# Designing a minibinder for a histidine kinase/HSP90-like ATPase domain

The target, a histidine kinase/HSP90-like ATPase domain-containing protein from Actinomycetes, poses a problem of mixed chemistry. Its binding site lies largely on strands, where valines and a tryptophan sit among charged and polar side chains. A binder must cover the greasy parts while accommodating their polar neighbours.

All structures and binding outcomes here are computed predictions, not measurements.

Target sequence: MELVRAVPDTAKVRRWAESLLSDLVEDDLVDVLLVVTELAANVFDHALFPARLKLRMSAEPCVVSIVAEDASPDLPQLKPSSTESVRSRGLVLVDQLSEQWGTVRRAVGKSVWAVMRCTATP

Starting 90-residue binder: MKRKRKNYSKKELIKFLKEIFKIFGEIPEDEETKIKWGKLEKEFEKKIEKKNIEELKKLWYEFDELASPIDDNGQEDPEDIIEKIIKLVN

The two are predicted to dock like this:
Amino acid sequence: MELVRAVPDTAKVRRWAESLLSDLVEDDLVDVLLVVTELAANVFDHALFPARLKLRMSAEPCVVSIVAEDASPDLPQLKPSSTESVRSRGLVLVDQLSEQWGTVRRAVGKSVWAVMRCTATP
Amino acid sequence: MKRKRKNYSKKELIKFLKEIFKIFGEIPEDEETKIKWGKLEKEFEKKIEKKNIEELKKLWYEFDELASPIDDNGQEDPEDIIEKIIKLVN
Repeated sequence: MELVRAVPDTAKVRRWAESLLSDLVEDDLVDVLLVVTELAANVFDHALFPARLKLRMSAEPCVVSIVAEDASPDLPQLKPSSTESVRSRGLVLVDQLSEQWGTVRRAVGKSVWAVMRCTATP
Repeated sequence: MKRKRKNYSKKELIKFLKEIFKIFGEIPEDEETKIKWGKLEKEFEKKIEKKNIEELKKLWYEFDELASPIDDNGQEDPEDIIEKIIKLVN
């Protein structure tokens, strides 16, 4: 899904993700949607465009992967830069809910990725 | 919301490691690099499937430290990350 700076619509991102993940158990769907929307919000607030979100669901075992791409070379940080900087709330949620996540540079820009455990409905 | 020391099955650890490797293999944009990563992916998959669960747990935790966005800022090139992953498997 392409992200557009002029229209920062996290509700649209949520609906798109829901349409792709309809097989997930509700509690897992909620967790995945939280991570997806936090990554999208970080793109809308801080990234350079063009930007894109990617979702993949794999079965048996159920795994969801999320990749946010943007044109900014600046890496997102959990590390505080001041006495109150442990309040990087968006990435804290990604860190809490993901099995692993990280950032890797691209030729132009970066990718922020997360891998999540899930359960699919029959 | 517990993150520490989950009990993973062997199948789960293999799937997680495969998915992460696939994510990195999809970052390059040129076809030559994509083909190279496809070959490395096959080799990686063969090696991790031979590992026992304790070896897979060790790889998972060591990869988590390598992939940390906070400490490993010097690993900006996807090829450098993949090379490190392959060394961990060997």

Each trial alters the parent sequence, the best design so far, and its replacements are discarded unless described as carried forward. Target residues are marked as such; all others belong to the binder.

## Trial 1: A67V and D77T

A67, in helix 3, rests against target W113, while loop residue D77 has no steady partner. Do A67V and D77T improve predicted binding?

Result: Yes, predicted binding goes up, and both are carried forward.

V67 stays on target W113, and T77 grazes target V104 and R105. Elsewhere, R3 gains a salt bridge to target D31, and F63 leaves the tryptophan. Valine may cover the ring better, but neither replacement is tested alone.

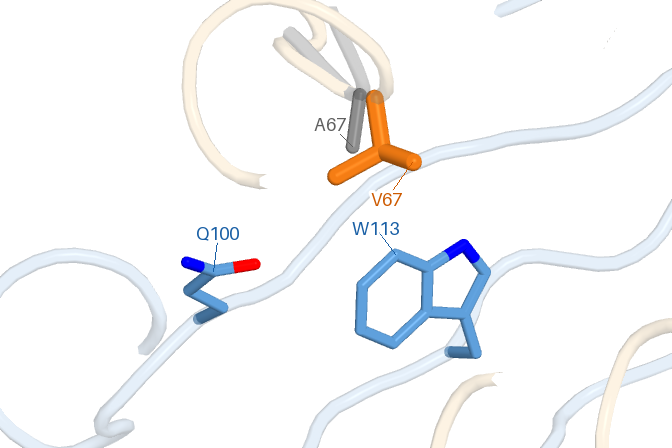
A67V near target Q100 and W113, with the old side chain gray, the new one orange and target residues blue. Throughout, dashed lines are the polar contacts of just the one model drawn; a bond that most other predictions lack is treated as absent in the text.

## Trial 2: K22L and Q75M

K22, in helix 1, lies against target R56, and loop residue Q75 brushes target L75 and R105. With K22L and Q75M, would you expect a stronger or weaker binder?

Result: Neither; the prediction is comparable to before.

L22 hardly reaches the arginine, while M75 spreads over target L75, T103, V104, R105 and K110. Lost polar contacts, including those of K4 to target D95 and K15 to target S58, may offset this packing.

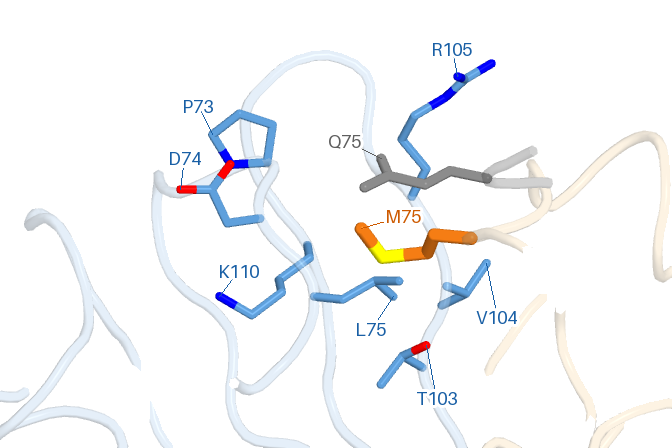
Q75M with target L75, T103, V104, R105 and K110.

## Trial 3: Q75N

Q75 only skims target L75 and R105. How would a binder carrying Q75N fare?

Result: Predicted binding is on par with the parent sequence.

The shorter amide has no lasting target contact, suggesting that glutamine contributes little here.

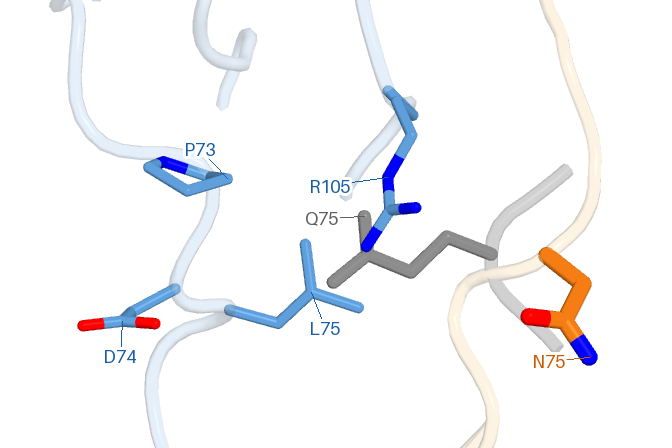
Q75N near target L75 and R105.

## Trial 4: K22E

K22 places a positive charge against target R56. How would binding shift with K22E?

Result: It is predicted to weaken.

E22 forms a salt bridge with target R56, which alone cannot explain a decline. R3 and K4 lose bonds to the target, and another acid between E19 and E26 may crowd helix 1 with negative charge.

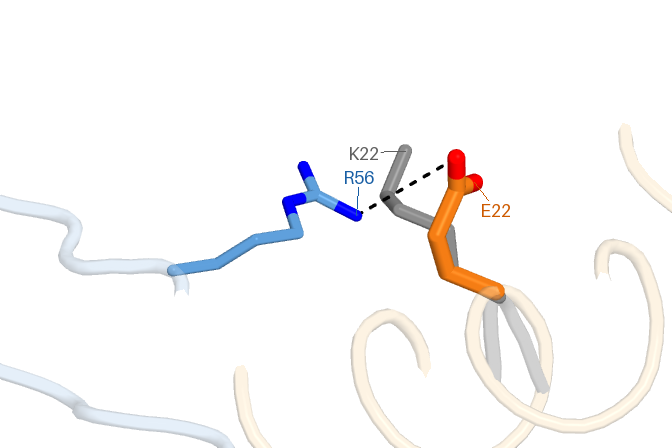
K22E beside target R56.

## Trial 5: K4E and F16S

Loop residue K4 makes a salt bridge and a hydrogen bond with target D95. F16, in helix 1, covers target V63, E99 and R117. Do K4E and F16S improve predicted binding?

Result: No, predicted binding is far worse.

E4 has no steady partner, and S16 only grazes target V63 and R117. Removing the ring probably leaves a packing gap, though the charge reversal may share responsibility.

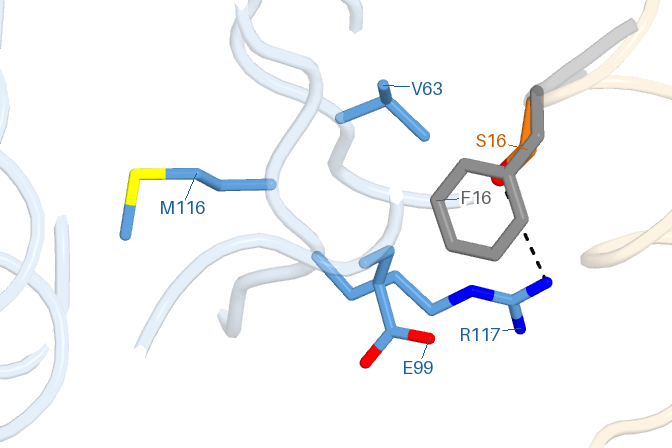
F16S among target V63, E99, M116 and R117.

## Trial 6: R3Q

R3, in the N-terminal loop, lies against target L97 and forms a salt bridge with target D31. Would you expect R3Q to strengthen or weaken binding?

Result: Neither; predicted binding is much as before.

Q3 merely brushes target Q96. The salt bridge appears dispensable, perhaps because it comes from a mobile tail.

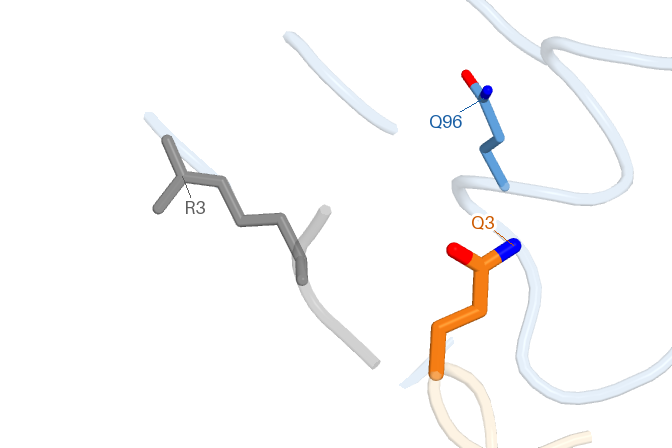
R3Q near target Q96, with the old binder laid onto the new pose.

## Trial 7: E26Y and T77W

E26, in helix 1, forms a salt bridge with target R56, and T77 skims target V104 and R105. How would a binder carrying E26Y and T77W fare?

Result: It is predicted to bind worse than the parent sequence.

Y26 just reaches target K54, while W77 settles against target R105, R106 and A107. Both E26's salt bridge and that of E29 to target R106 disappear. The added packing probably fails to repay these losses, although the two replacements cannot be separated.

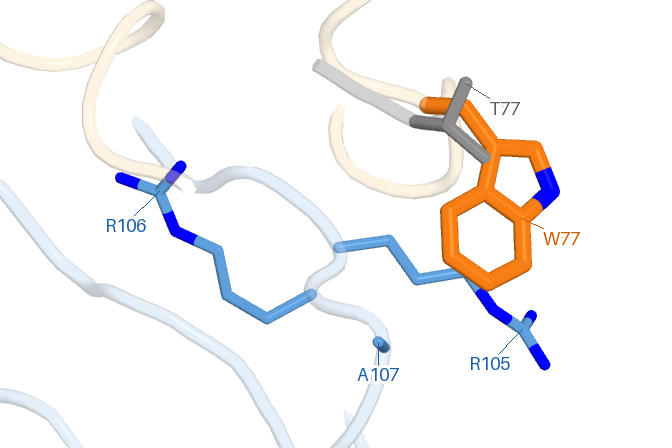
T77W with target R105, R106 and A107.

## Trial 8: I70V and E76A

In the loop after helix 3, I70 contacts target L78, and E76 makes a backbone-to-backbone hydrogen bond with target R105. How would binding shift with I70V and E76A?

Result: No real shift is predicted.

V70 makes only glancing contact with target L78. A76 keeps the hydrogen bond, which needs no glutamate side chain.

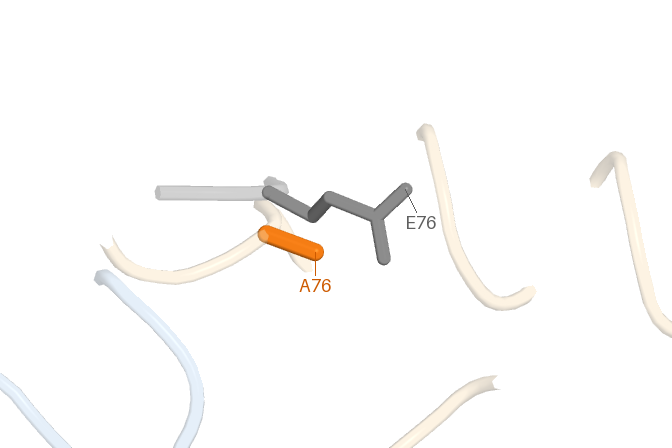
E76A, with no target residue close enough to draw.

## Trial 9: D64R

D64, in helix 3, rests against target Q100. Does D64R improve predicted binding?

Result: Yes, predicted binding rises, and D64R is carried forward.

R64 keeps that packing and adds hydrogen bonds to target Q100 and the backbone of target E99. V67 also gains contact with target Q100. A long hydrogen-bond donor probably suits this polar patch better than a short acid.

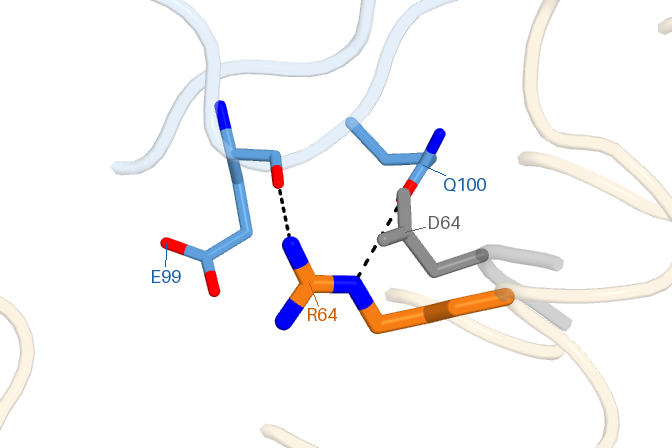
D64R beside target E99 and Q100.

## Trial 10: E76L

In the new parent sequence, E76 only grazes target V104 and R105. Would you expect E76L to give a stronger or weaker binder?

Result: Neither; the two are predicted to bind comparably.

L76 makes the backbone hydrogen bond to target R105 seen with alanine. The side chain again seems to matter little.

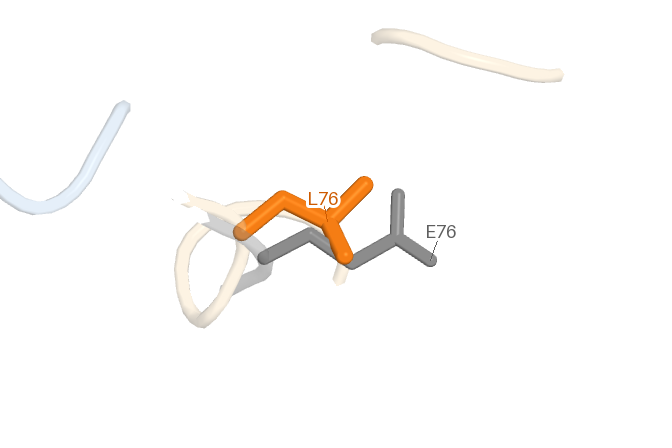
E76L, with no target residue within drawing range.

## Trial 11: K15I and V67I

K15, in helix 1, lies along target S58, P61 and V63, hydrogen-bonding to that serine and the backbone of target A59. V67 contacts target Q100 and W113. How would a binder carrying K15I and V67I fare?

Result: It is predicted to bind far worse than the parent sequence.

I15 still contacts target P61 and V63, but its side chain cannot form hydrogen bonds. I67 keeps valine's partners. Losing the lysine's polar tip is the likelier cause, though extra bulk at 67 could contribute.

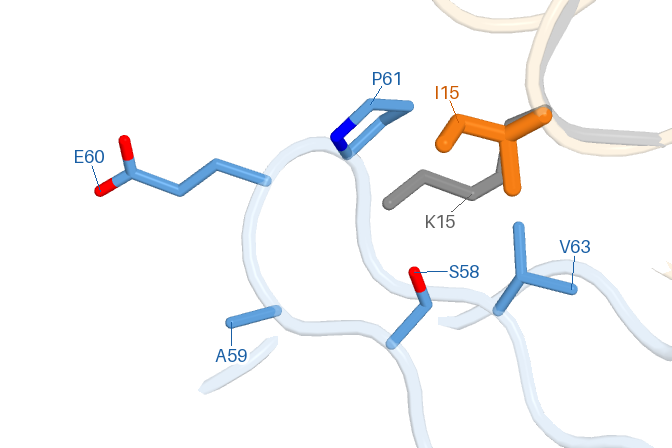
K15I with target S58, A59, P61 and V63.

## Trial 12: F24Q and R64Q

F24, in helix 1, covers target V104 and W113, while R64 hydrogen-bonds to target E99 and Q100. How would binding shift with F24Q and R64Q?

Result: Weaker binding is predicted.

Q64 preserves the arginine's contacts. Q24 gives up the hydrophobic packing and makes a backbone hydrogen bond with target R106. This points toward position 24, although losing the charge at 64 may also matter.

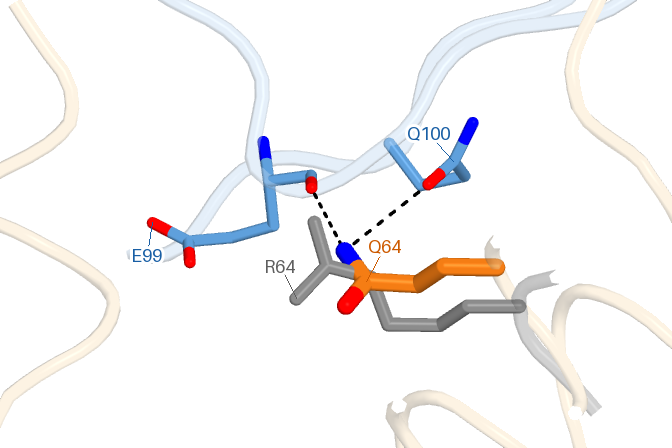
R64Q beside target E99 and Q100.

## Trial 13: N73G

Loop residue N73 brushes target L75. Does N73G improve predicted binding?

Result: No, predicted binding stays about the same.

G73 grazes target L75 and Q77, so the asparagine probably adds little.

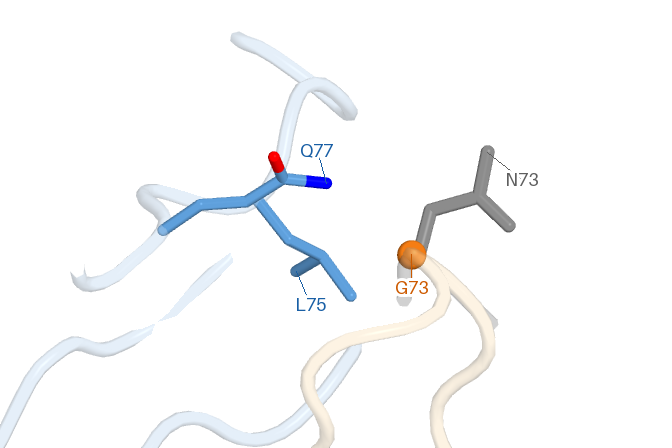
N73G near target L75 and Q77.

## Trial 14: F24M

F24 sits against target V104 and W113. Would you expect F24M to strengthen or weaken binding?

Result: Neither; the prediction is comparable to before.

M24 covers the same residues, with some repacking of nearby isoleucines. Taken with trial 12, this suggests that hydrophobic bulk matters more here than aromaticity.

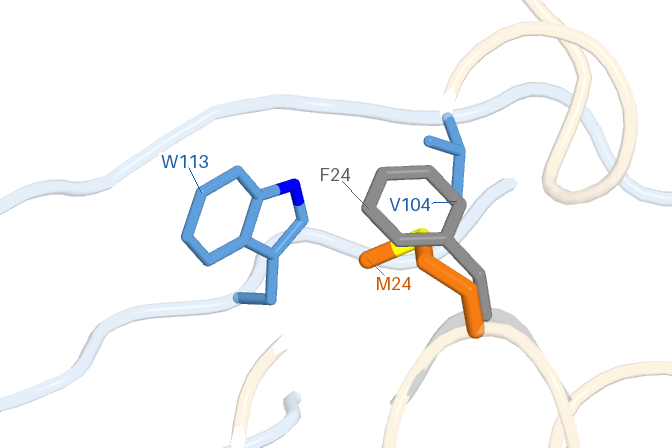
F24M with target V104 and W113.

## Trial 15: K6R

K6, in the N-terminal loop, has no steady target partner. How would a binder carrying K6R fare?

Result: It is expected to bind on par with the parent sequence.

R6 keeps the charge and only skims target E99, probably too lightly to matter.

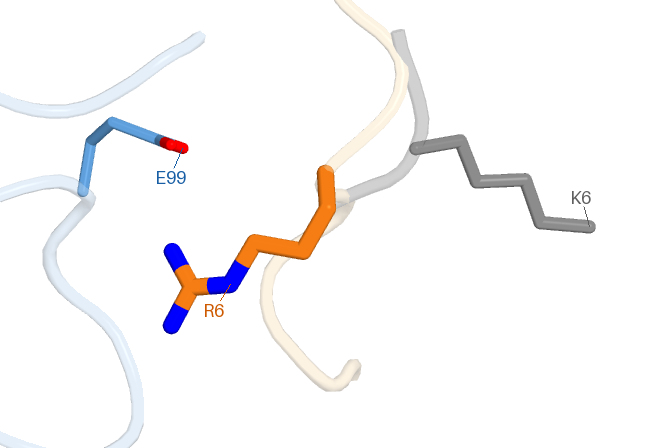
K6R near target E99.

## Trial 16: P69K

P69, just after helix 3, nestles against target W101 and G102. How would binding shift with P69K?

Result: It is predicted to weaken.

K69 finds no stable partner. R64 loses its bond to the backbone of target E99, and I20 and V67 leave target Q100. Proline's rigid ring probably both packs and holds its neighbours in place.

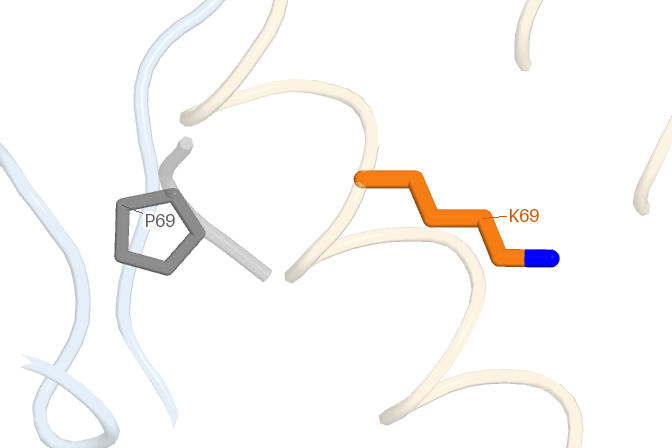
P69K, with the old binder laid onto the new pose and no target residue close enough to draw.

## Trial 17: N7L

Loop residue N7 makes glancing contact with target R117. Does N7L improve predicted binding?

Result: No, predicted binding is essentially unchanged.

L7 touches the arginine just as lightly, apparently finding little greasy surface to bury.

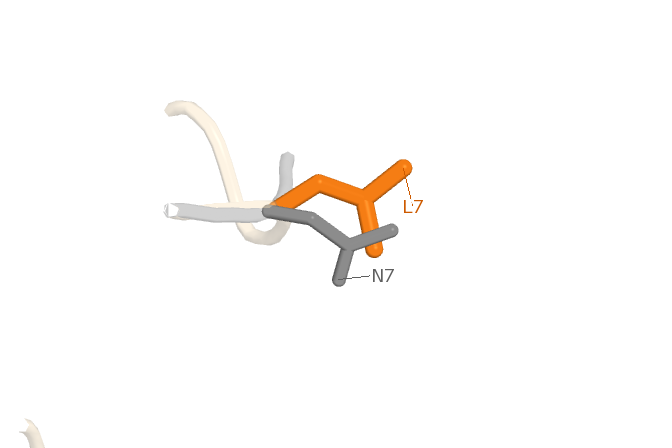
N7L, with no target residue near enough to draw.

## Trial 18: I23A

I23, in helix 1, presses against target V67 and W113. Would you expect I23A to give a stronger or weaker binder?

Result: Far weaker, according to the prediction.

A23 still touches target W113 but loses target V67, and the binder's pose shifts. E26 trades target R56 for target K54, K15 loses its hydrogen bond to target S58, and I27 leaves target V104. Isoleucine's bulk probably seats the helix on the strands.

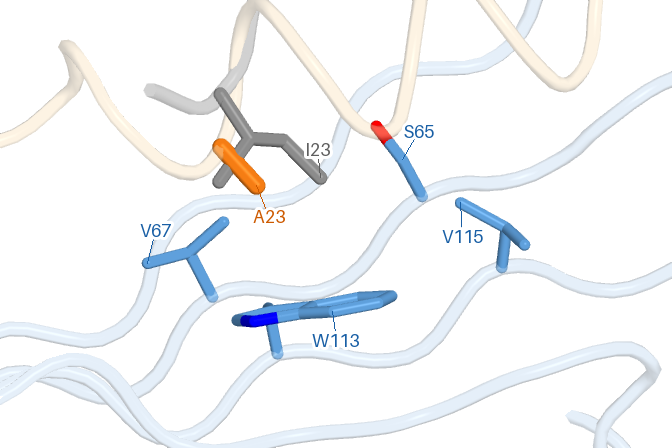
I23A among target S65, V67, W113 and V115.

## The resulting design

The best design, from trial 9, carries D64R, A67V and D77T. It is predicted to bind far better than the starting design, with a confidently modelled interface.

Final binder: MKRKRKNYSKKELIKFLKEIFKIFGEIPEDEETKIKWGKLEKEFEKKIEKKNIEELKKLWYEFRELVSPIDDNGQETPEDIIEKIIKLVN

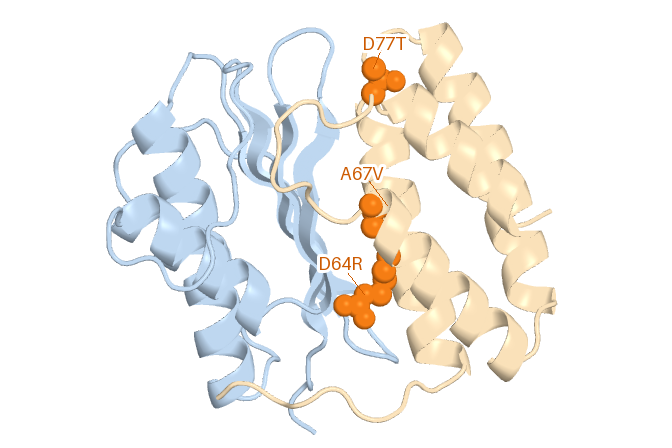
The final complex, with the target pale blue, the binder pale orange and side chains that differ from the start as orange spheres.

## What this target wants from a binder

The predictions favor large hydrophobic side chains along helix 1: I23 on target V67 and W113, phenylalanine or methionine at 24 on target V104 and W113, and probably F16 on target V63. From helix 3 and the following loop, they favor R64 bonding to target E99 and Q100, and P69 against target W101 and G102. Valine suits position 67, though it arrives together with T77.

Around this core, paired trials suggest keeping K15 for target S58 and A59, and E26 for target R56. Positions 3, 6, 7, 73, 75 and 76 tolerate the replacements tried, without predicted gain.

The predictions argue against shrinking the hydrophobic core or making it polar, putting lysine at 69, or putting glutamate at 22 for the sake of another salt bridge.